# Changing a minibinder against a BlaI/MecI/CopY family regulator

The target was a BlaI/MecI/CopY family transcriptional regulator from Gammaproteobacteria.

Target sequence: MSMRLSEFELEVMQLFWSQPRLSAPEAHAQLGEDKGVTYSTIKTIIDRLEKKGALQRQAKQGRTIYYQANIQPQAIQKPMLRSFIAKVFGGKRDSLLVHLMEDEPLNADDIAYLEQILEKKKKQLSDTSHSKSASKVKGVSKEKGVSKENIRLKPKES

Starting minibinder: SIAREAYRYLERSPSAPARIALRLYLIALREARRVAAEILSADDGASDEEKRARVRSIFTDLEGVLDYLYNTVVEYERSQ

In silico complex, binder last:
Amino acid sequence: MSMRLSEFELEVMQLFWSQPRLSAPEAHAQLGEDKGVTYSTIKTIIDRLEKKGALQRQAKQGRTIYYQANIQPQAIQKPMLRSFIAKVFGGKRDSLLVHLMEDEPLNADDIAYLEQILEKKKKQLSDTSHSKSASKVKGVSKEKGVSKENIRLKPKES
Amino acid sequence: SIAREAYRYLERSPSAPARIALRLYLIALREARRVAAEILSADDGASDEEKRARVRSIFTDLEGVLDYLYNTVVEYERSQ
Repeated sequence: MSMRLSEFELEVMQLFWSQPRLSAPEAHAQLGEDKGVTYSTIKTIIDRLEKKGALQRQAKQGRTIYYQANIQPQAIQKPMLRSFIAKVFGGKRDSLLVHLMEDEPLNADDIAYLEQILEKKKKQLSDTSHSKSASKVKGVSKEKGVSKENIRLKPKES
Repeated sequence: SIAREAYRYLERSPSAPARIALRLYLIALREARRVAAEILSADDGASDEEKRARVRSIFTDLEGVLDYLYNTVVEYERSQ
């Protein structure tokens, strides 16, 4: 299940991702004053984020509750991207790639950047393949399929 | 909005990552609009509210795609 956060909820999460913990008054002092938002609004957002599982209580000192981020940014971004691909492209990432390559010309810097990404992915794949290959018993099957030519047709002359 | 600021950053940045990210976003936006039109025009028995909710979900996710692309570009540029 993907977690969805509003634009302002994400701004609040960025604050919590940048620090080990914050109380609601501290979050208001750091973010709410810049945005002209009341403490009540900040507290409401923090309560929603806790309910969604994005924040968790870390400590209580007197009457003050401290919160910390309970999710990483990737936990929001990757499920959103996956969901979007499914809804819009039907899981056909090939169509997106074709449009990227063909809709407008790529300059040399664009191509170099894409090559850099591909090289990193090839290295990651090779490292995984190398590990799996090292543990694999390699067999060579002389499989001819269901071919009429699998049958020996040379009868003995006599 | 944060989405508009992310878009402007990508549009103004001269880097290849930003150009690629913006291109990906514009492709995604175009396809999201096409799919939304199909959802709204479909004669499939879904209520208007169900159709509007599906469309809203697509565009909410598209904002997340833009945020993802923006963050990826910023992280790349910072590491250079």

Structures and outcomes alike were computed rather than measured, with each effect drawn from a comparison of predicted interfaces.

## Design 1: Glu63→Leu

According to the model, Glu63→Leu strengthened the interface relative to the starting design. Glu63, on the binder's third helix, had made no steady contact, whereas leucine packed against target Glu7. The change plausibly removed a like charge near that glutamate and covered the nonpolar part of its side chain. Elsewhere, binder Ile2 reached target Gln14, although binder Ile20 and Ile27 lost contact with target Leu100. This variant became the working design.

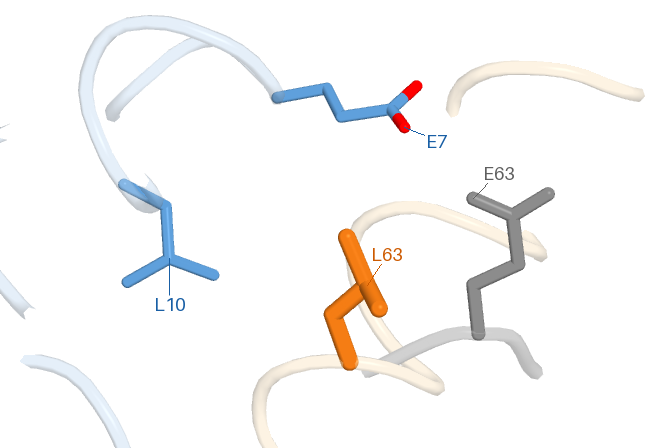
Glu63→Leu beside target Glu7 and Leu10, with the old side chain gray, the new one orange and target residues blue. These views use one predicted model apiece and draw its polar contacts as dashes; the discussion ignores those that don't recur across predictions.

## Design 2: Leu24→Glu + Leu63→Phe

With Leu24→Glu + Leu63→Phe, affinity was predicted to fall sharply, and the working design was retained. Leu24, on the second helix, had rested against target Leu96 and Leu100, but the variant could not be placed reliably. Burying a carboxylate between leucines was a likely cost, though the larger ring at position 63 may also have contributed.

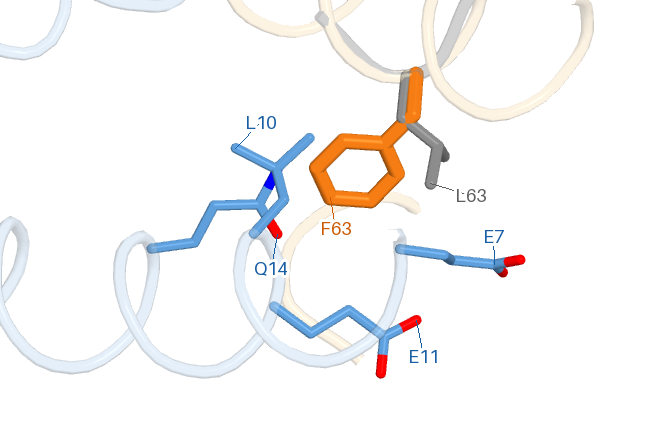
Leu63→Phe overlaid on the earlier pose, near target Glu7, Leu10, Glu11 and Gln14.

## Design 3: Arg19→Asn + Ser57→Ala

Relative to the working design, Arg19→Asn + Ser57→Ala seemed to leave predicted complex formation about the same. On the second helix, Arg19 had formed a salt bridge with target Asp110 and a hydrogen bond with target Asn107; asparagine hydrogen-bonded only to Asp110. On the third helix, alanine gave up the serine's hydrogen bonds to target Arg4 and Lys87. The lost polar links apparently mattered little, perhaps because water competes for such groups. Neither change was kept.

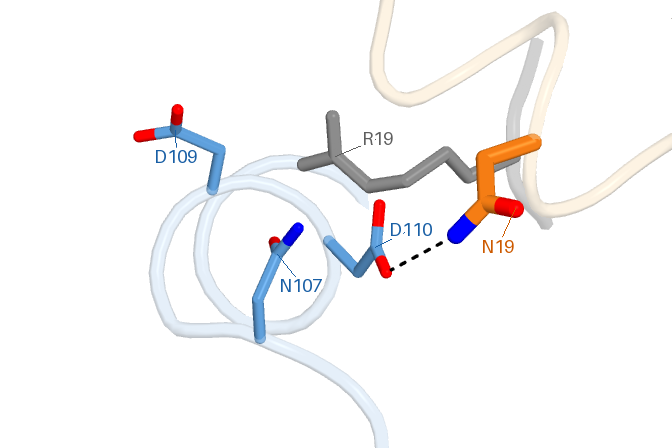
Arg19→Asn with target Asn107, Asp109 and Asp110.

## Design 4: Ala16→Leu + Tyr68→Phe

Ala16→Leu + Tyr68→Phe yielded a binder predicted to grip far less firmly than the working design, and it was set aside. Position 16, on the second helix, still touched target Asp109, Asp110 and Tyr113, and position 68, on the third, still touched target Gln77, Lys78 and Leu81. Binder Arg23 lost a hydrogen bond to the backbone of target Leu100, but the contacts did not explain so large a decline. Leucine may have crowded a site suited to alanine.

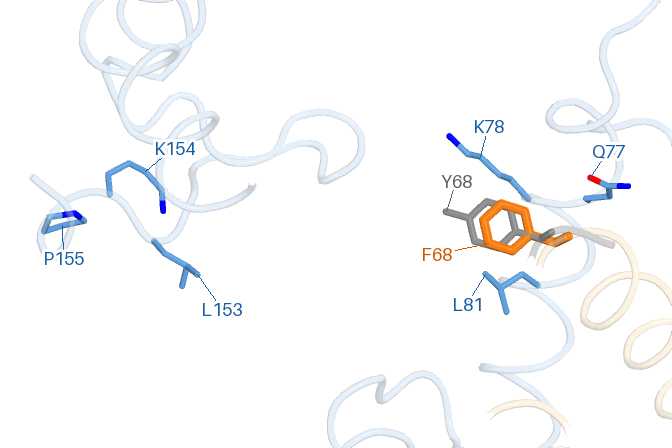
Tyr68→Phe among target residues including Gln77, Lys78 and Leu81.

## Design 5: Arg19→Ser + Leu62→Lys

The Arg19→Ser + Leu62→Lys mutant was expected to bind far less avidly than the working design and was dropped. No dependable complex emerged. Leu62, on the third helix, had packed against target Phe84, a poor partner for a charge that must shed its water. Because design 3 had tolerated losing the salt bridge from binder Arg19 to target Asp110, lysine was the likelier cause.

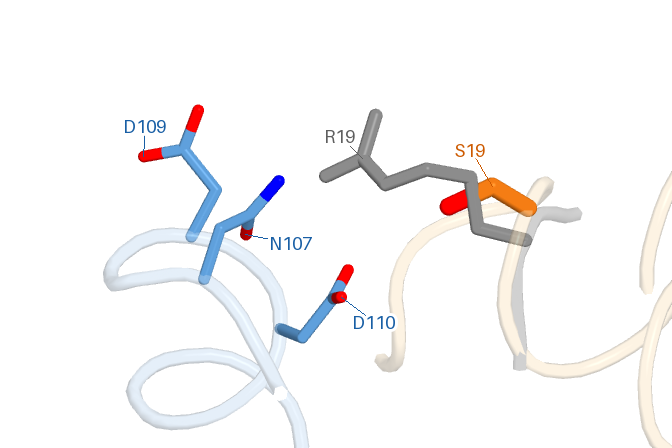
Arg19→Ser superimposed on the earlier pose, beside target Asn107, Asp109 and Asp110.

## Design 6: Pro17→Ala + Tyr68→Leu

The model indicated that Pro17→Ala + Tyr68→Leu strengthened the interface. Alanine, early in the second helix, preserved the proline's contact with target Tyr113. Leu68 stayed against target Gln77 and Leu81 but no longer reached Lys78, and binder Ile20 regained target Leu100. Alanine may have eased the helix geometry, or leucine may have fitted better than an aromatic ring; their effects could not be separated. Both entered the working design.

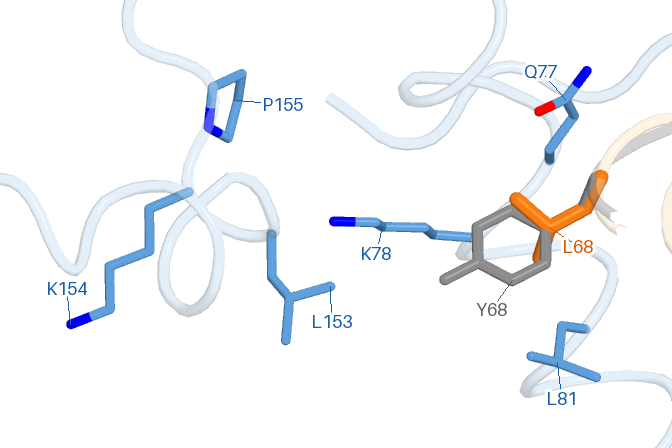
Tyr68→Leu with target residues including Gln77, Lys78 and Leu81.

## Design 7: Ile27→Arg + Leu68→Ser

After Ile27→Arg + Leu68→Ser, a steep drop in affinity was predicted, so the pair was discarded. The binder's position became uncertain. Ile27, on the second helix, had lain against target Leu96 and His99, and binder Leu68 against target Gln77 and Leu81. A charged residue at one site and a small polar one at the other probably undermined hydrophobic packing.

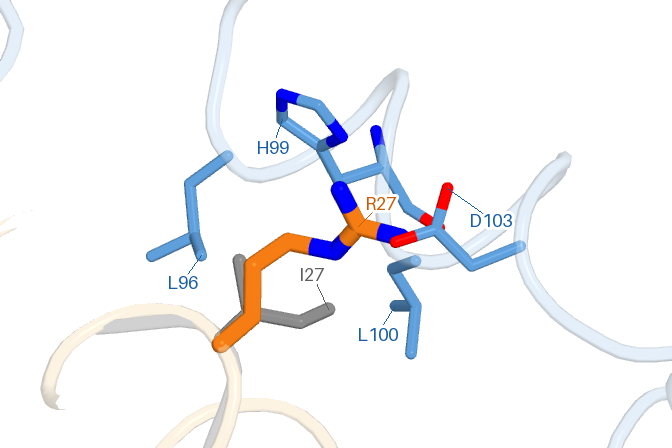
Ile27→Arg placed on the earlier pose, near target Leu96, His99, Leu100 and Asp103.

## Design 8: Glu5→Arg

Compared with the working design, Glu5→Arg appeared to leave modelled complex formation essentially unaffected. Neither side chain at this first-helix position engaged the target steadily, which may explain why reversing the charge did so little. Binder Arg23 lost its hydrogen bond to the backbone of target Leu100 at no evident cost. The working design stayed as it was.

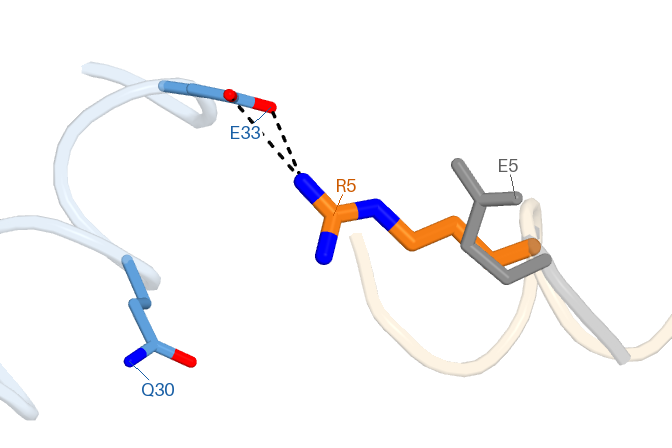
Glu5→Arg with target Gln30 and Glu33.

## Design 9: Ile58→Lys + Leu68→Phe

Ile58→Lys + Leu68→Phe produced a binder with a much weaker predicted hold than the working design, and it was not adopted. Its placement was unreliable. Ile58, on the third helix, had packed against target Phe84 and Lys87, so lysine would have faced both a nonpolar ring and a like charge. Phenylalanine at position 68, beside target Gln77 and Leu81, had also featured in design 4 and remained a possible contributor.

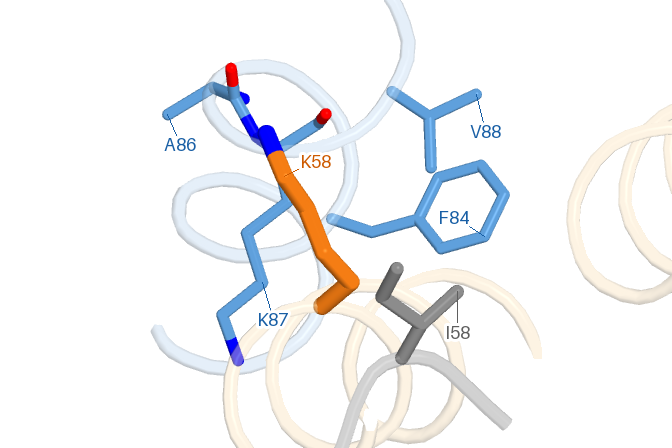
Ile58→Lys overlaid on the earlier pose, with target Phe84, Ala86, Lys87 and Val88.

## Design 10: Leu62→Pro

The Leu62→Pro mutant was predicted to bind much less avidly than the working design, so leucine stayed. No convincing bound arrangement was found. Proline lacks the backbone amide hydrogen needed within a helix, and it probably distorted the third helix as well as removing the leucine's contact with target Phe84.

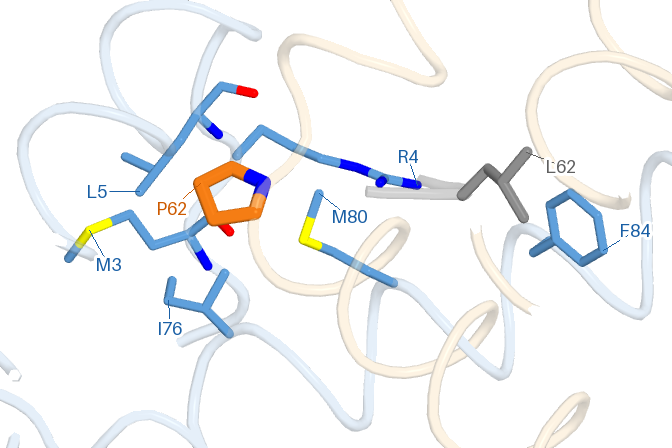
Leu62→Pro set on the earlier pose, among target residues including Leu5, Met80 and Phe84.

## Design 11: Leu62→Lys + Tyr76→Arg

In the model, Leu62→Lys + Tyr76→Arg greatly weakened the interface, and neither change was retained. Tyr76, late in the third helix, had packed against target Tyr113 and Gln116 and hydrogen-bonded to the latter. The new complex was too uncertain to interpret. As in design 5, lysine beside target Phe84 was suspect, although losing the tyrosine ring could also have mattered.

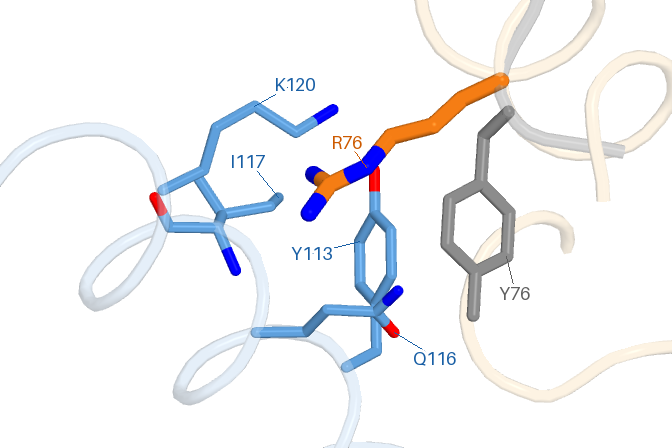
Tyr76→Arg superimposed on the earlier pose, near target Tyr113, Gln116, Ile117 and Lys120.

## Design 12: Arg19→Lys + Ile27→Leu

With Arg19→Lys + Ile27→Leu, affinity was expected to decrease greatly, and the working design stood. Lysine maintained the salt bridge to target Asp110, while leucine kept contact with target Leu96 and His99 and added Leu100. These contacts did not account for the result. Position 19 had tolerated asparagine, hinting that the branching of Ile27 mattered, but neither change was tested alone.

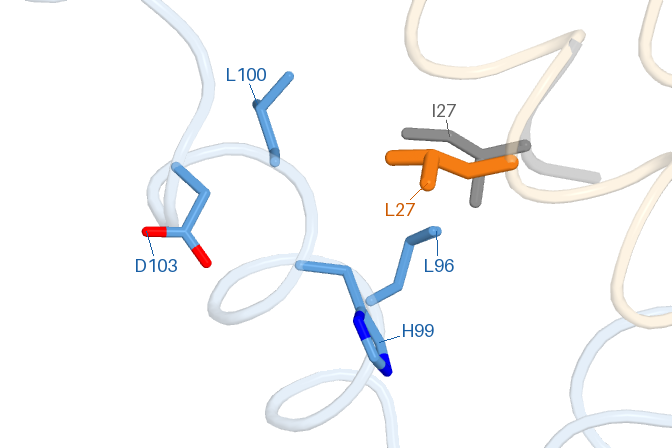
Ile27→Leu beside target Leu96, His99, Leu100 and Asp103.

## Design 13: Glu5→Arg + Asp67→Phe

Relative to the working design, Glu5→Arg + Asp67→Phe was predicted to favor complex formation. Asp67, on the third helix, had touched target Gln14 and Gln77; phenylalanine instead lay across target Leu10, Glu11 and Gln14. Binder Arg5 now hydrogen-bonded to the backbone of target Gln30, and binder Ile2 gained contacts with target Glu11 and Leu31.

Since Glu5→Arg alone had been neutral, the gain probably depended on the ring covering more of the target helix, possibly in cooperation with the arginine. Both changes joined the working design.

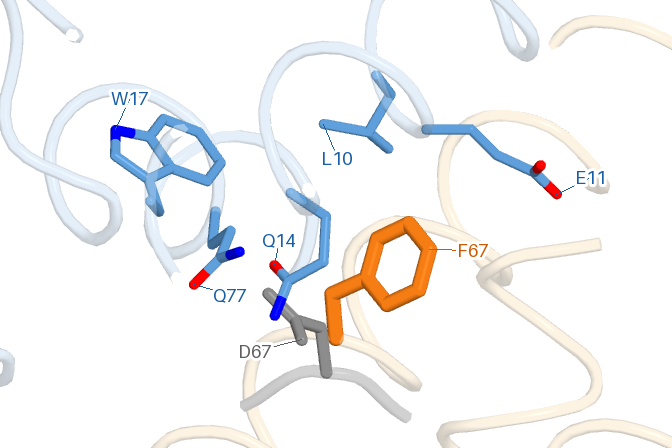
Asp67→Phe with target Leu10, Glu11, Gln14, Trp17 and Gln77.

## Design 14: Ile2→Leu + Glu11→Leu

Ile2→Leu + Glu11→Leu, both on the first helix, gave a binder predicted to grip about as firmly as the working design. Leu2 kept the backbone hydrogen bond to target Glu11 and the packing against target Gln14 and Leu31, while trading its packing on Glu11 for Leu15. The binder's own position 11 made no lasting contact in either form. The exchange was apparently even, and neither change was carried forward.

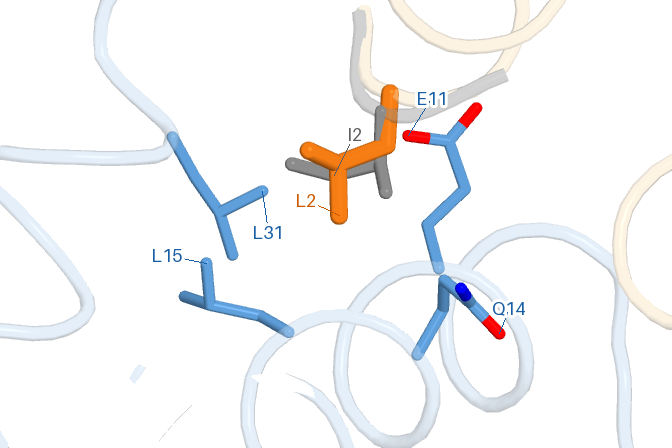
Ile2→Leu near target Glu11, Gln14, Leu15 and Leu31.

## Design 15: Arg56→Trp + Glu75→Leu

The Arg56→Trp + Glu75→Leu mutant was expected to bind much as the working design did and was not kept. Both sites lay on the third helix. Position 56 only grazed target Glu7 before and after, and position 75 had no consistent partner. Added hydrophobic surface presumably offered little without something to pack against.

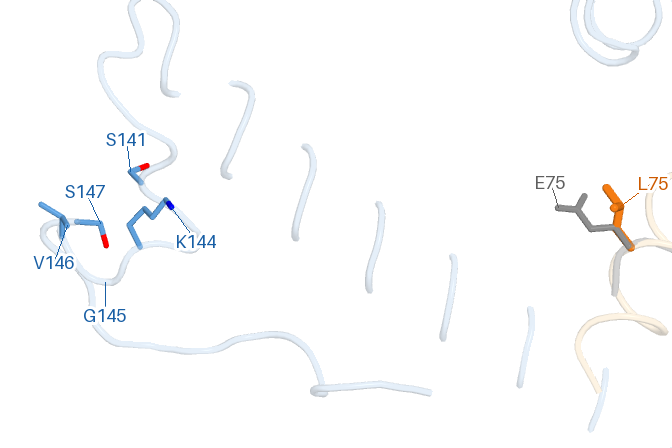
Glu75→Leu with target Ser141, Lys144, Gly145, Val146 and Ser147.

## Design 16: Ala3→Met + Val35→Lys

The model suggested that Ala3→Met + Val35→Lys left the interface about as strong as before. Position 3, on the first helix, hydrogen-bonded to target Glu11 through its backbone, which methionine could equally supply. Lys35, on the second helix, touched target Val88 as valine had, perhaps through its methylene groups with the charge left in water. The working design was unchanged.

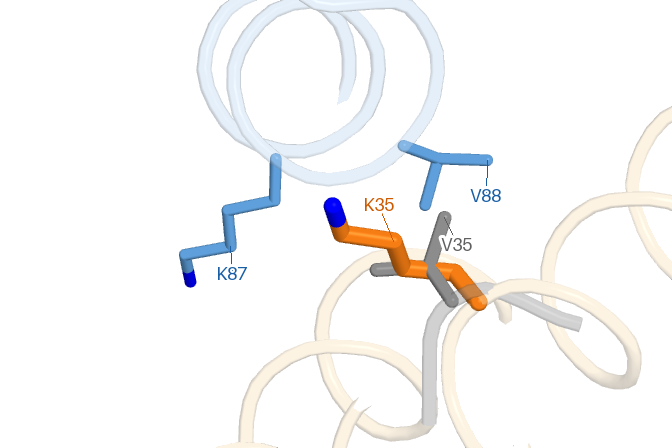
Val35→Lys beside target Lys87 and Val88.

## Design 17: Tyr76→Trp

With Tyr76→Trp, predicted affinity stayed roughly level. Tryptophan preserved the packing against target Tyr113 and Gln116 and reached Ile117, but lost the hydrogen bond to Gln116. Elsewhere, binder Thr60 gained a hydrogen bond to target Glu7, while binder Ala3 lost its bond to target Glu11. Gains and losses may have cancelled, and tyrosine was retained.

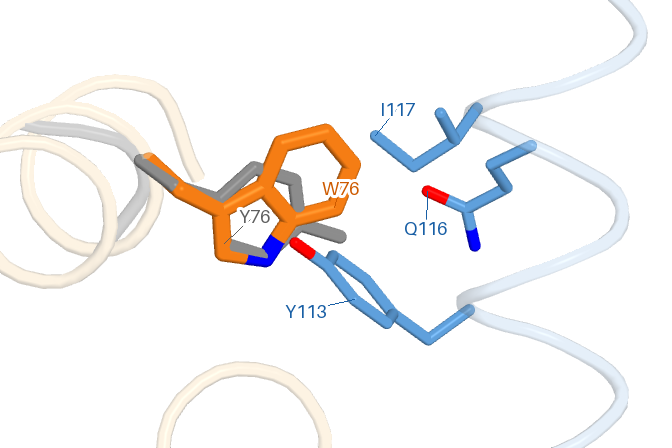
Tyr76→Trp with target Tyr113, Gln116 and Ile117.

## Glu5→Arg + Pro17→Ala + Glu63→Leu + Asp67→Phe + Tyr68→Leu

Design 13 was the best overall, with a confidently predicted interface and a computed outcome far better than that of the starting design.

Final sequence: SIARRAYRYLERSPSAAARIALRLYLIALREARRVAAEILSADDGASDEEKRARVRSIFTDLLGVLFLLYNTVVEYERSQ

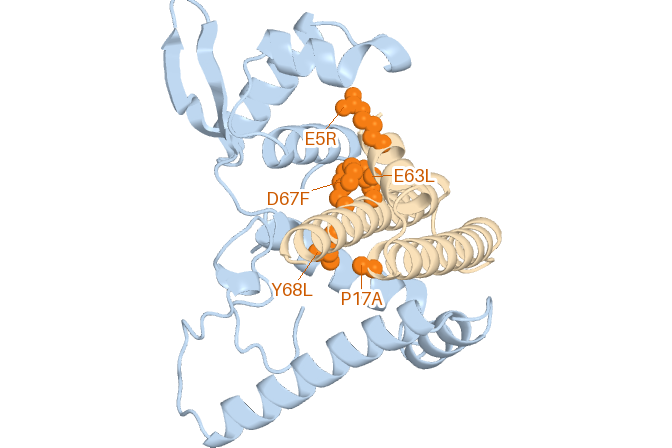
The whole final complex, with the target pale blue, the binder pale orange and side chains that differ from the start as orange spheres.

## What the target wanted from a binder

The predictions favored a hydrophobic face spanning the binder's second and third helices. Binder Ile20, Leu24 and Ile27 covered the patch around target Leu96, Leu100 and Leu114, while binder Ala28, Ala32, Ile58, Leu62 and Val65 gathered around target Phe84. Salt bridges bordered this face, joining binder Arg23, Arg30 and Asp61 to target Glu104, Asp103 and Lys87, respectively, though those positions were never varied.

The predicted gains accompanied nonpolar side chains within reach of the target: leucine at 63 and phenylalanine at 67 along the target helix from Glu7 to Gln14, and leucine at 68 against target Leu81 together with alanine at 17 against target Tyr113. Binder position 76 accepted tyrosine or tryptophan, and positions 2, 3, 11, 35, 56, 57 and 75 tolerated the replacements tried.

The predictions argued against proline at binder position 62 and, on the less direct evidence of paired changes, against charges at 24, 27, 58 or 62. Extra bulk at 16, phenylalanine or serine at 68, arginine at 76 and even leucine at 27 also warranted caution, although none was tested alone.